The starting design is a nanobody against a bacterial acylphosphatase. Its CDR2 and adjoining framework pair with a target strand through backbone hydrogen bonds, while CDR3 reaches an acidic helix.

Target: METGTEKRVSARITGRVQGVGFRNFTRRRARRLDVTGWVRNESDGSVRLEAEGPTDALESLIEAVHEGPRTARVETVDVDWSDAADAFEGFRVRR

Starting nanobody: QVQLVESGGGLVQAGGSLRLSCAASRYIDDTYVAAWFRRAPGKEREFVAAIYWGKPIRYYADSVKGRFTISRDHAKNTVSLQMNSLRPEDTAVYYCAIRVVGRIGRDPDEYDYWGQGTRVTVSA

In silico complex, binder last:
């Protein structure tokens, strides 16, 4: 319902993170946290995440993606903070 | 209680690299956050990068994305900042900071211990 979206994170997740259900896992966690944005596989084997929401919710999402689904092996999570721009509706998996 | 000592600052030409290091005087608990902040002349301290001591989750300011890398060495009790592709606007005093318990924060007031700073000057 309300609340200005306060911050934005852009994250790059490396490891065995493609083809293991990672994007659906991320979407489920983001929706549970009421965070908007998207997640996508990158051609270099990494996963990219763009998300907006309250700082605490975004940090919870980042912690969740570090854990990942059981079939994944996350090596690093690199996150860039920026101001939110109210850029998203809902949370989607992107191609 | 925890003393932090930065090193590695200096003068470098634009496009160059520097590696900053921060040694802590005491054990750093896995629940701690280590961070780098910087203060350019006439400005307030601003967040640069942070890492959880116990997790490989690293956060960066958008202005240093892709150019800076934070790392920590548990055995040496140090946190480092590798700075590549340096620009004149990176000129600042760089400070190491520790937050005792909590999540990574961007506000300097959330951090409990601070080093004295090390100066980085990037010439055109």
């Amino acid at each position: 319902m309300e609340t200005g979206t306060e911050k934005r994170v852009s994250a790059r997740i490396t490891g065995r993170v493609q083809g293991v259900g990672f994007r659906n896992f991320t979407r489920r966690r983001a929706r549970r946290l009421d965070v908007t944005g998207w997640v996508r596989n990158e051609s270099d084997g990494s996963v990219r995440l763009e998300a907006e929401g309250p700082t605490d919710a975004l940090e919870s999402l980042i912690e969740a993606v570090h854990e990942g689904p059981r079939t994944a092996r996350v090596e690093t999570v690199d996150v860039d903070w920026s101001d939110a721009a109210d850029a998203f509706e809902g949370f989607r998996v992107r191609r | 209680q925890v003393q932090l000592v930065e090193s590695g600052g200096g003068l470098v030409q634009a496009g160059g690299s520097l590696r900053l290091s921060c040694a802590a005087s005491r054990y750093i608990d896995d629940t701690y956050v280590a961070a780098w902040f910087r203060r350019a002349p006439g400005k307030e301290r601003e967040f640069v990068a942070a890492i959880y001591w116990g997790k490989p989750i690293r956060y960066y300011a958008d202005s240093v994305k892709g150019r800076f890398t934070i790392s920590r060495d548990h055995a040496k009790n140090t946190v480092s900042l590798q700075m590549n592709s340096l620009r004149p606007e990176d000129t600042a005093v760089y400070y190491c900071a520790i937050r005792v318990v909590g999540r990574i924060g961007r506000d300097p007031d959330e951090y409990d211990y601070w080093g004295q700073g090390t100066r980085v000057t990037v010439s055109a």

Every structure and binding outcome here is computed rather than measured. Numbering is sequential along each chain, and mutations are always in the binder. The baseline is the best design so far.

## Round 1: Ile104

Q: With proline in place of Ile104, would the binder hold more firmly?

A: Yes, it is predicted to, and this becomes the baseline. Either CDR3 residue only grazes target Glu59, and binder Ile57 loses contact with target Ile62, so the contacts do not explain the gain.

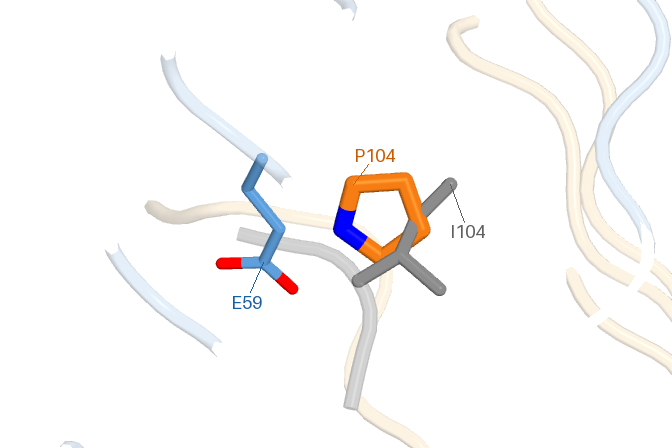
Proline (orange) in place of Ile104 (gray), with target Glu59 (blue). These views use one predicted model apiece and draw its polar contacts as dashes; the discussion ignores those that don't recur across predictions.

## Round 2: Arg106

Q: Is histidine in place of Arg106 better, worse or the same?

A: Far worse, by prediction. This CDR3 arginine rests against target Trp81, though near the like charge of target Lys7. Histidine yields no reliable pose, leaving the cause unclear.

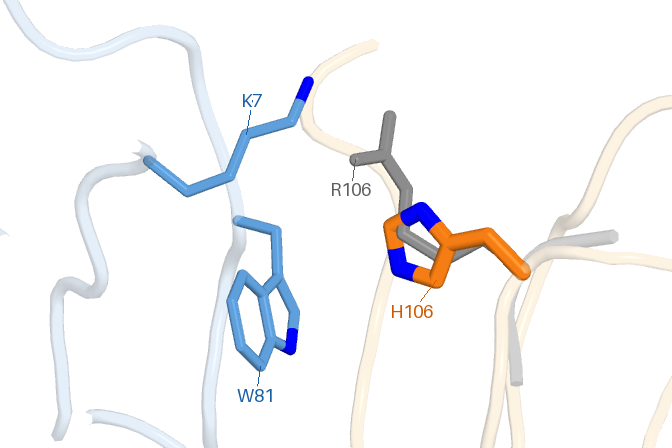
Histidine in place of Arg106, with target Lys7 and Trp81.

## Round 3: Arg58

Q: If only improvements count, does serine in place of Arg58 qualify?

A: It doesn't; predicted binding falls sharply, with no dependable pose. This CDR2 arginine pairs its backbone with target Val77 and Val79 and forms a salt bridge with target Asp78, which short, neutral serine cannot supply.

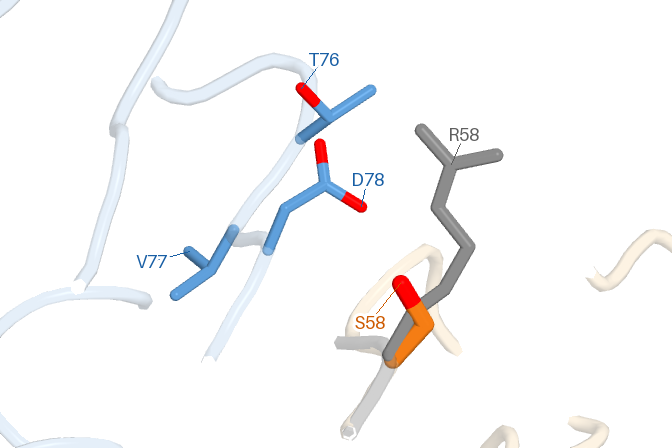
Serine in place of Arg58, overlaid on the baseline pose, with target Thr76, Val77 and Asp78.

## Round 4: Pro56 and Arg58

Q: Where does lysine in place of Pro56, with tyrosine in place of Arg58, stand?

A: Far behind the baseline in predicted binding, with no settled pose. Pro56 in CDR2 lies against target His66, Glu75 and Thr76. Losing that fit or Arg58's salt bridge could be responsible.

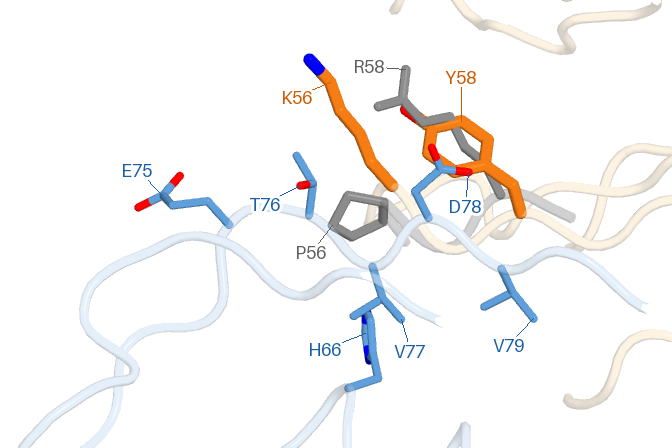
Lysine and tyrosine in place of Pro56 and Arg58, with target His66, Glu75, Thr76 and Asp78.

## Round 5: Tyr59

Q: How does tryptophan in place of Tyr59 affect the bound state?

A: The modelled complex is greatly destabilised, its pose uncertain. Tyr59 in CDR2 sits against target Ile62, Val79 and Trp81, a hydrophobic patch that may not accommodate a larger ring system.

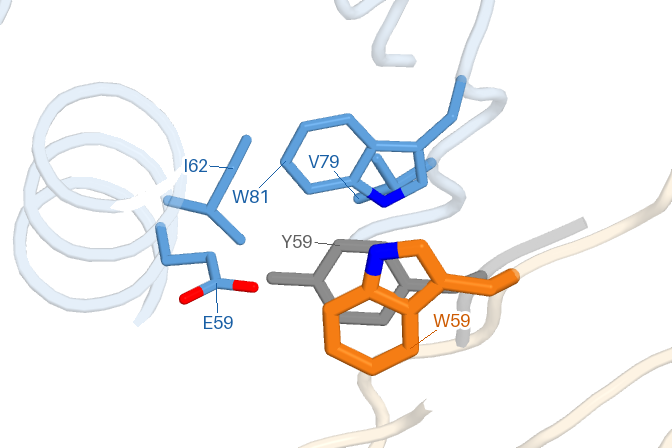
Tryptophan in place of Tyr59, with target Ile62, Val79 and Trp81.

## Round 6: Arg103

Q: Would lysine in place of Arg103 give a firmer hold?

A: No, a weaker one is predicted. This CDR3 arginine forms salt bridges with target Glu59 and Glu63 and hydrogen bonds with target Ser60 and the Asp56 backbone. Lysine keeps only Glu59, suggesting that charge alone cannot replace arginine's branched tip.

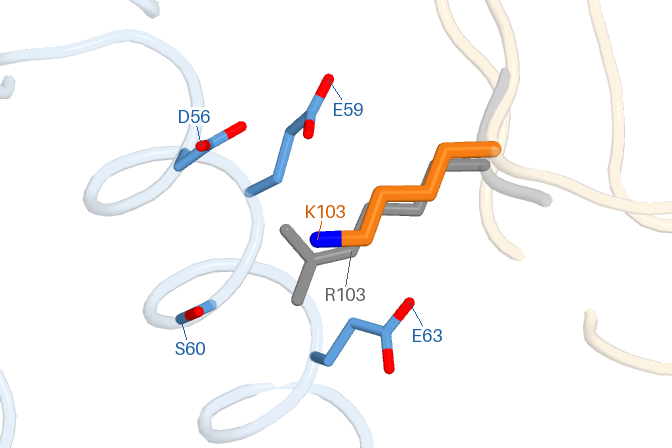
Lysine in place of Arg103, with target Asp56, Glu59, Ser60 and Glu63.

## Round 7: Tyr52 and Arg106

Q: Is lysine in place of Tyr52, with tyrosine in place of Arg106, better, worse or the same?

A: Far worse, as computed, with no trustworthy pose. Tyr52 in CDR2 hydrogen-bonds to target Glu63, and Arg106 leans on target Trp81. Either replacement could be at fault.

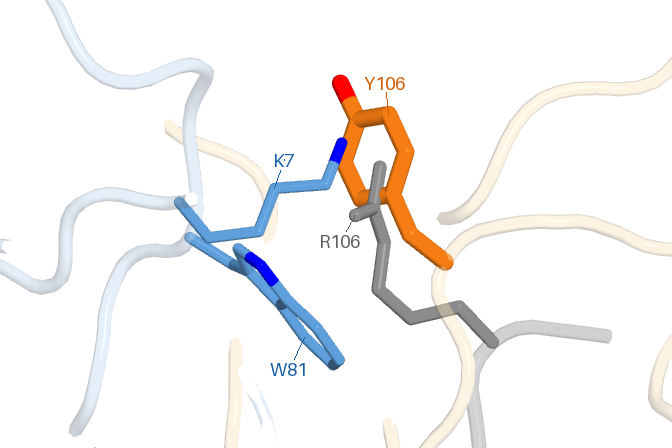
Tyrosine in place of Arg106, with target Lys7 and Trp81.

## Round 8: Arg106

Q: Does leucine in place of Arg106 qualify as an improvement?

A: It qualifies; predicted binding rises, and Leu106 joins Pro104 in the baseline. Leucine only brushes target Lys7 and Trp81 but plausibly relieves repulsion from the lysine. Since histidine fared badly, side-chain character probably matters too. At target Glu59, binder Tyr59 gains contact while binder Arg103 loses its salt bridge.

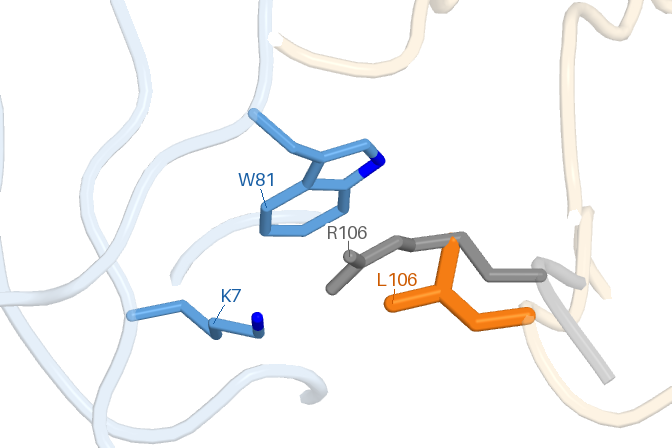
Leucine in place of Arg106, with target Lys7 and Trp81.

## Round 9: Arg103

Q: What does threonine in place of Arg103 do to the bound state?

A: It is strongly destabilised in the model. Threonine hydrogen-bonds to target Glu59 but seems too short for target Asp56, Ser60 and Glu63. A new salt bridge from binder Lys55 to that Glu63 does not compensate.

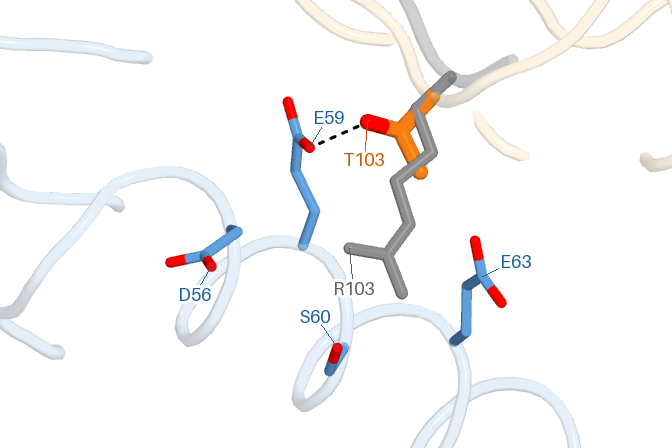
Threonine in place of Arg103, with target Asp56, Glu59, Ser60 and Glu63.

## Round 10: Ile57 and Arg58

Q: Would methionine in place of Ile57, with lysine in place of Arg58, tighten the hold?

A: No, the predicted hold is far weaker and the pose unresolved. Ile57 in CDR2 touches target His66 and Val77, beside Arg58's salt bridge. Hydrophobicity and charge are retained, so shape may matter at either position.

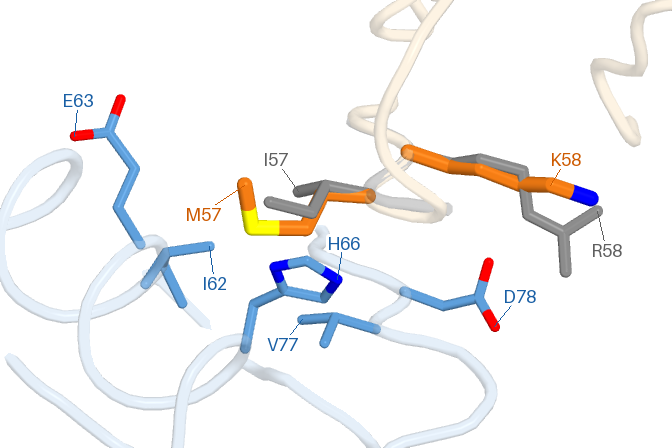
Methionine and lysine in place of Ile57 and Arg58, overlaid on the baseline pose, with target His66, Val77 and Asp78.

## Round 11: Arg103

Q: Is tyrosine in place of Arg103 better, worse or the same?

A: Far worse in predicted binding, without a reliable pose. A neutral ring presumably cannot reproduce arginine's bonds to target Asp56, Ser60 and Glu63.

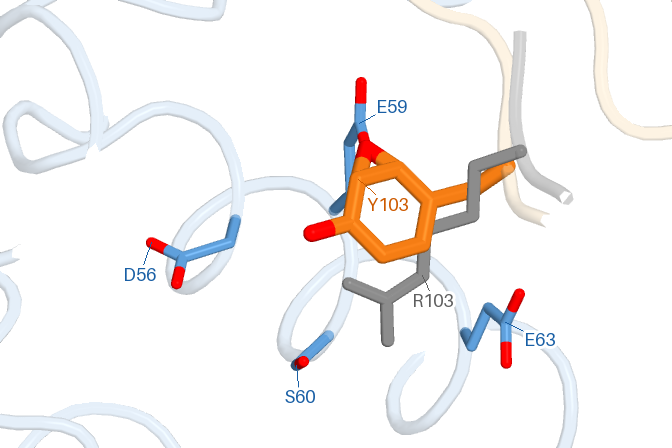
Tyrosine in place of Arg103, with target Asp56, Glu59, Ser60 and Glu63.

## Round 12: Arg58 and Tyr59

Q: Does asparagine in place of Arg58, with phenylalanine in place of Tyr59, make the cut?

A: It doesn't; computed binding drops steeply, and no clear pose emerges. The charge facing target Asp78 goes, as does the hydroxyl of the ring against target Glu59, Val79 and Trp81. Their effects cannot be separated here.

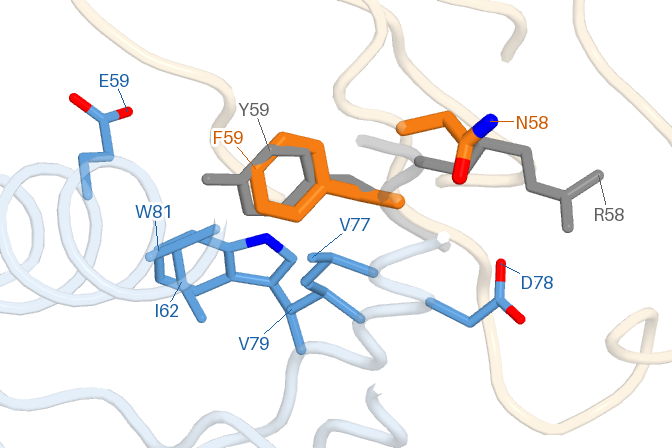
Asparagine and phenylalanine in place of Arg58 and Tyr59, with target Glu59, Asp78, Val79 and Trp81.

## Round 13: Arg58

Q: Where does asparagine in place of Arg58 stand alone?

A: Far behind, by prediction, again without a clear pose. Losing the salt bridge to target Asp78 may unsettle the strand pairing. This mutation could account for the previous result, leaving phenylalanine unjudged.

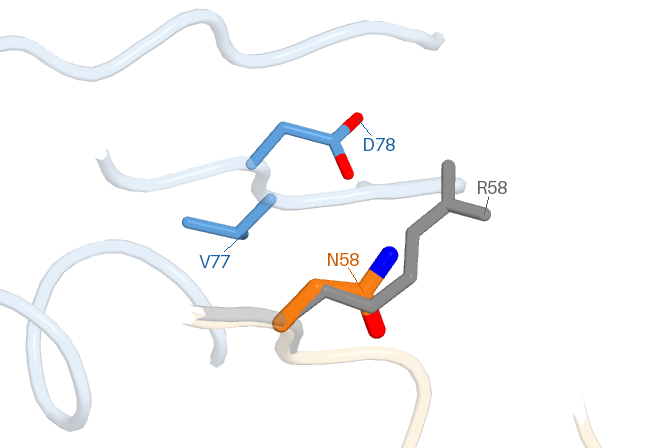
Asparagine in place of Arg58, overlaid on the baseline pose, with target Val77 and Asp78.

## Round 14: Tyr52

Q: How does histidine in place of Tyr52 affect the bound state?

A: The modelled complex is destabilised. Histidine, probably too short, loses tyrosine's hydrogen bond to target Glu63 and finds no lasting partner. Binder Tyr59 also releases target Glu59, and binder Arg103 the backbone of target Asp56.

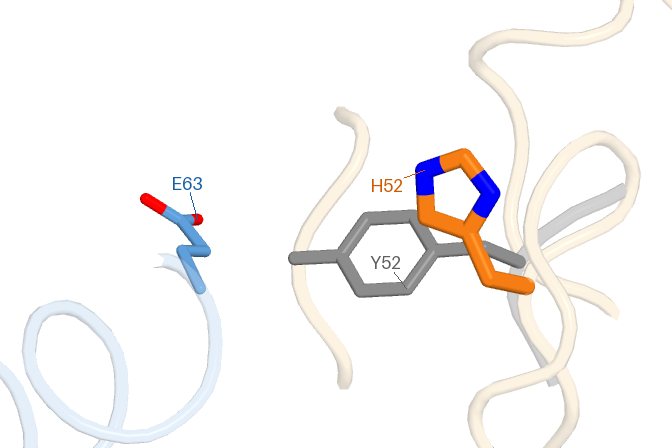
Histidine in place of Tyr52, with target Glu63.

## Round 15: Arg58 and Pro104

Q: Would histidine in place of Arg58, with leucine in place of Pro104, hold more firmly?

A: No, far less firmly in the prediction, with no dependable pose. Pro104 hardly meets target Glu59, so losing arginine's bridge to target Asp78 is the likelier cause, though it is not isolated.

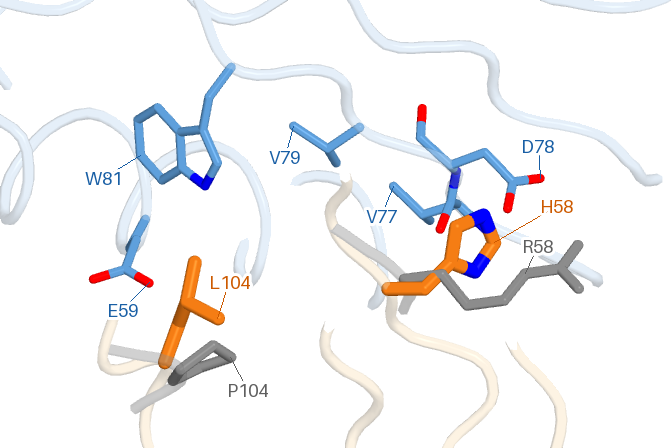
Histidine and leucine in place of Arg58 and Pro104, overlaid on the baseline pose, with target Glu59 and Asp78.

## Round 16: Pro104 and Leu106

Q: Is isoleucine in place of Pro104, with phenylalanine in place of Leu106, better, worse or the same?

A: Far better, by prediction, and both enter the baseline. Where contacts were glancing, Ile104 makes a backbone hydrogen bond to target Glu59, and Phe106 settles against target Thr55 and Trp81. Its broad, neutral ring plausibly covers surface that leucine could not.

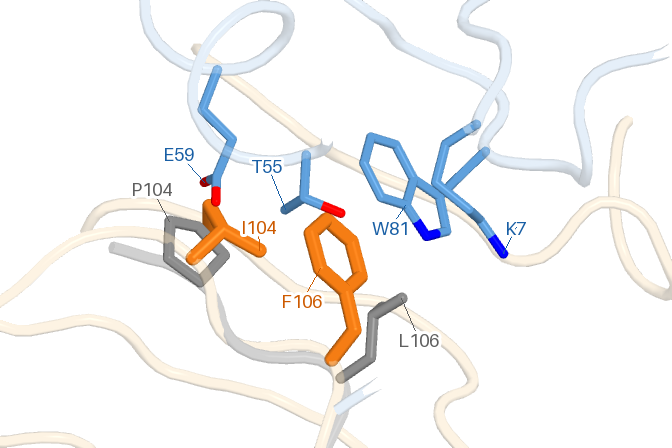
Isoleucine and phenylalanine in place of Pro104 and Leu106, with target Thr55, Glu59 and Trp81.

## Round 17: Arg58 and Asp107

Q: Does lysine in place of Arg58, with glutamate in place of Asp107, qualify as a gain?

A: It doesn't; expected binding falls sharply, and the pose is uncertain. Asp107 in CDR3 has no steady target contact, so suspicion falls, without proof, on lysine being a poorer partner for target Asp78.

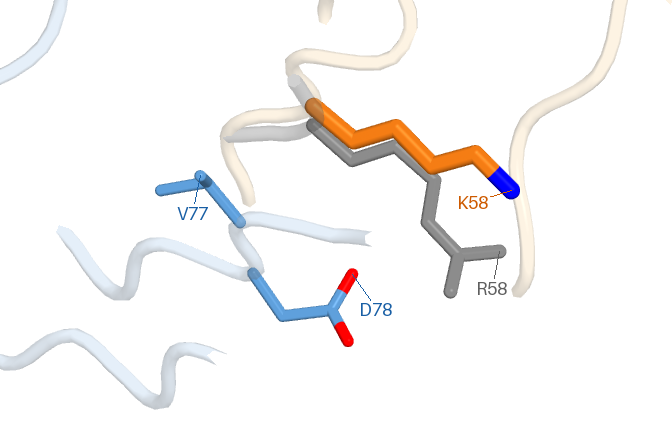
Lysine in place of Arg58, with target Val77 and Asp78.

## Round 18: Tyr59

Q: Where does isoleucine in place of Tyr59 stand?

A: Far behind in predicted binding. Isoleucine keeps target Val79 and Trp81 but misses target Ile62, suggesting that it underfills the patch. Binder Ile104 also loses its hydrogen bond to target Glu59.

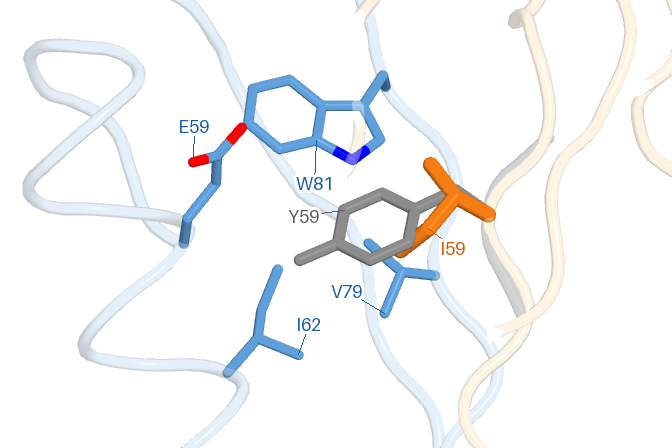
Isoleucine in place of Tyr59, with target Glu59, Ile62, Val79 and Trp81.

## Round 19: Ile104

Q: What does proline in place of Ile104 do to the current bound state?

A: It is greatly destabilised in the model. Proline, lacking a backbone NH, loses the hydrogen bond to target Glu59, and binder Phe106 leaves target Thr55. This mutation helped alongside Arg106, so its effect appears to depend on the surrounding loop.

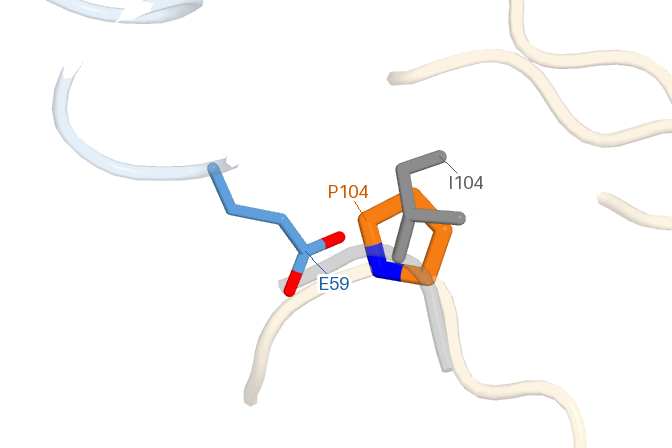
Proline in place of Ile104, with target Glu59.

## What the target wants

The best design comes from round 16: QVQLVESGGGLVQAGGSLRLSCAASRYIDDTYVAAWFRRAPGKEREFVAAIYWGKPIRYYADSVKGRFTISRDHAKNTVSLQMNSLRPEDTAVYYCAIRVVGRIGFDPDEYDYWGQGTRVTVSA

It is predicted to bind far better than the start, with a confidently modelled interface. Since Ile104 is restored, its only net mutation is phenylalanine in place of Arg106.

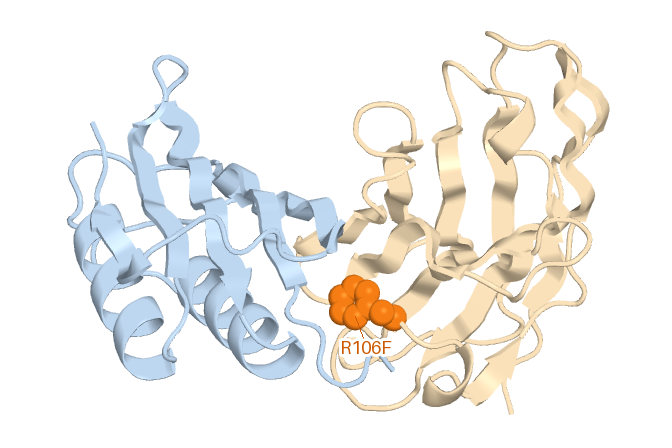
The final complex, with the target pale blue, the binder pale orange and the side chain differing from the start as orange spheres.

Along the target strand, the predictions favor backbone pairing from binder Pro56, Arg58, Tyr60 and Asp62, with arginine facing target Asp78. They also favor a tyrosine-sized ring at binder position 59, against target Ile62, Val79 and Trp81.

At the acidic helix, they favor binder Arg103 for its charge and hydrogen bonds, and binder Tyr52 for its reach to target Glu63. Binder Phe106 suits target Thr55 and Trp81, best alongside Ile104 and its backbone bond to target Glu59.

The predictions argue against replacing Arg58 or Arg103, even with lysine, and against tryptophan or isoleucine at binder position 59, histidine at 52 or 106, and proline at 104 once Phe106 is present.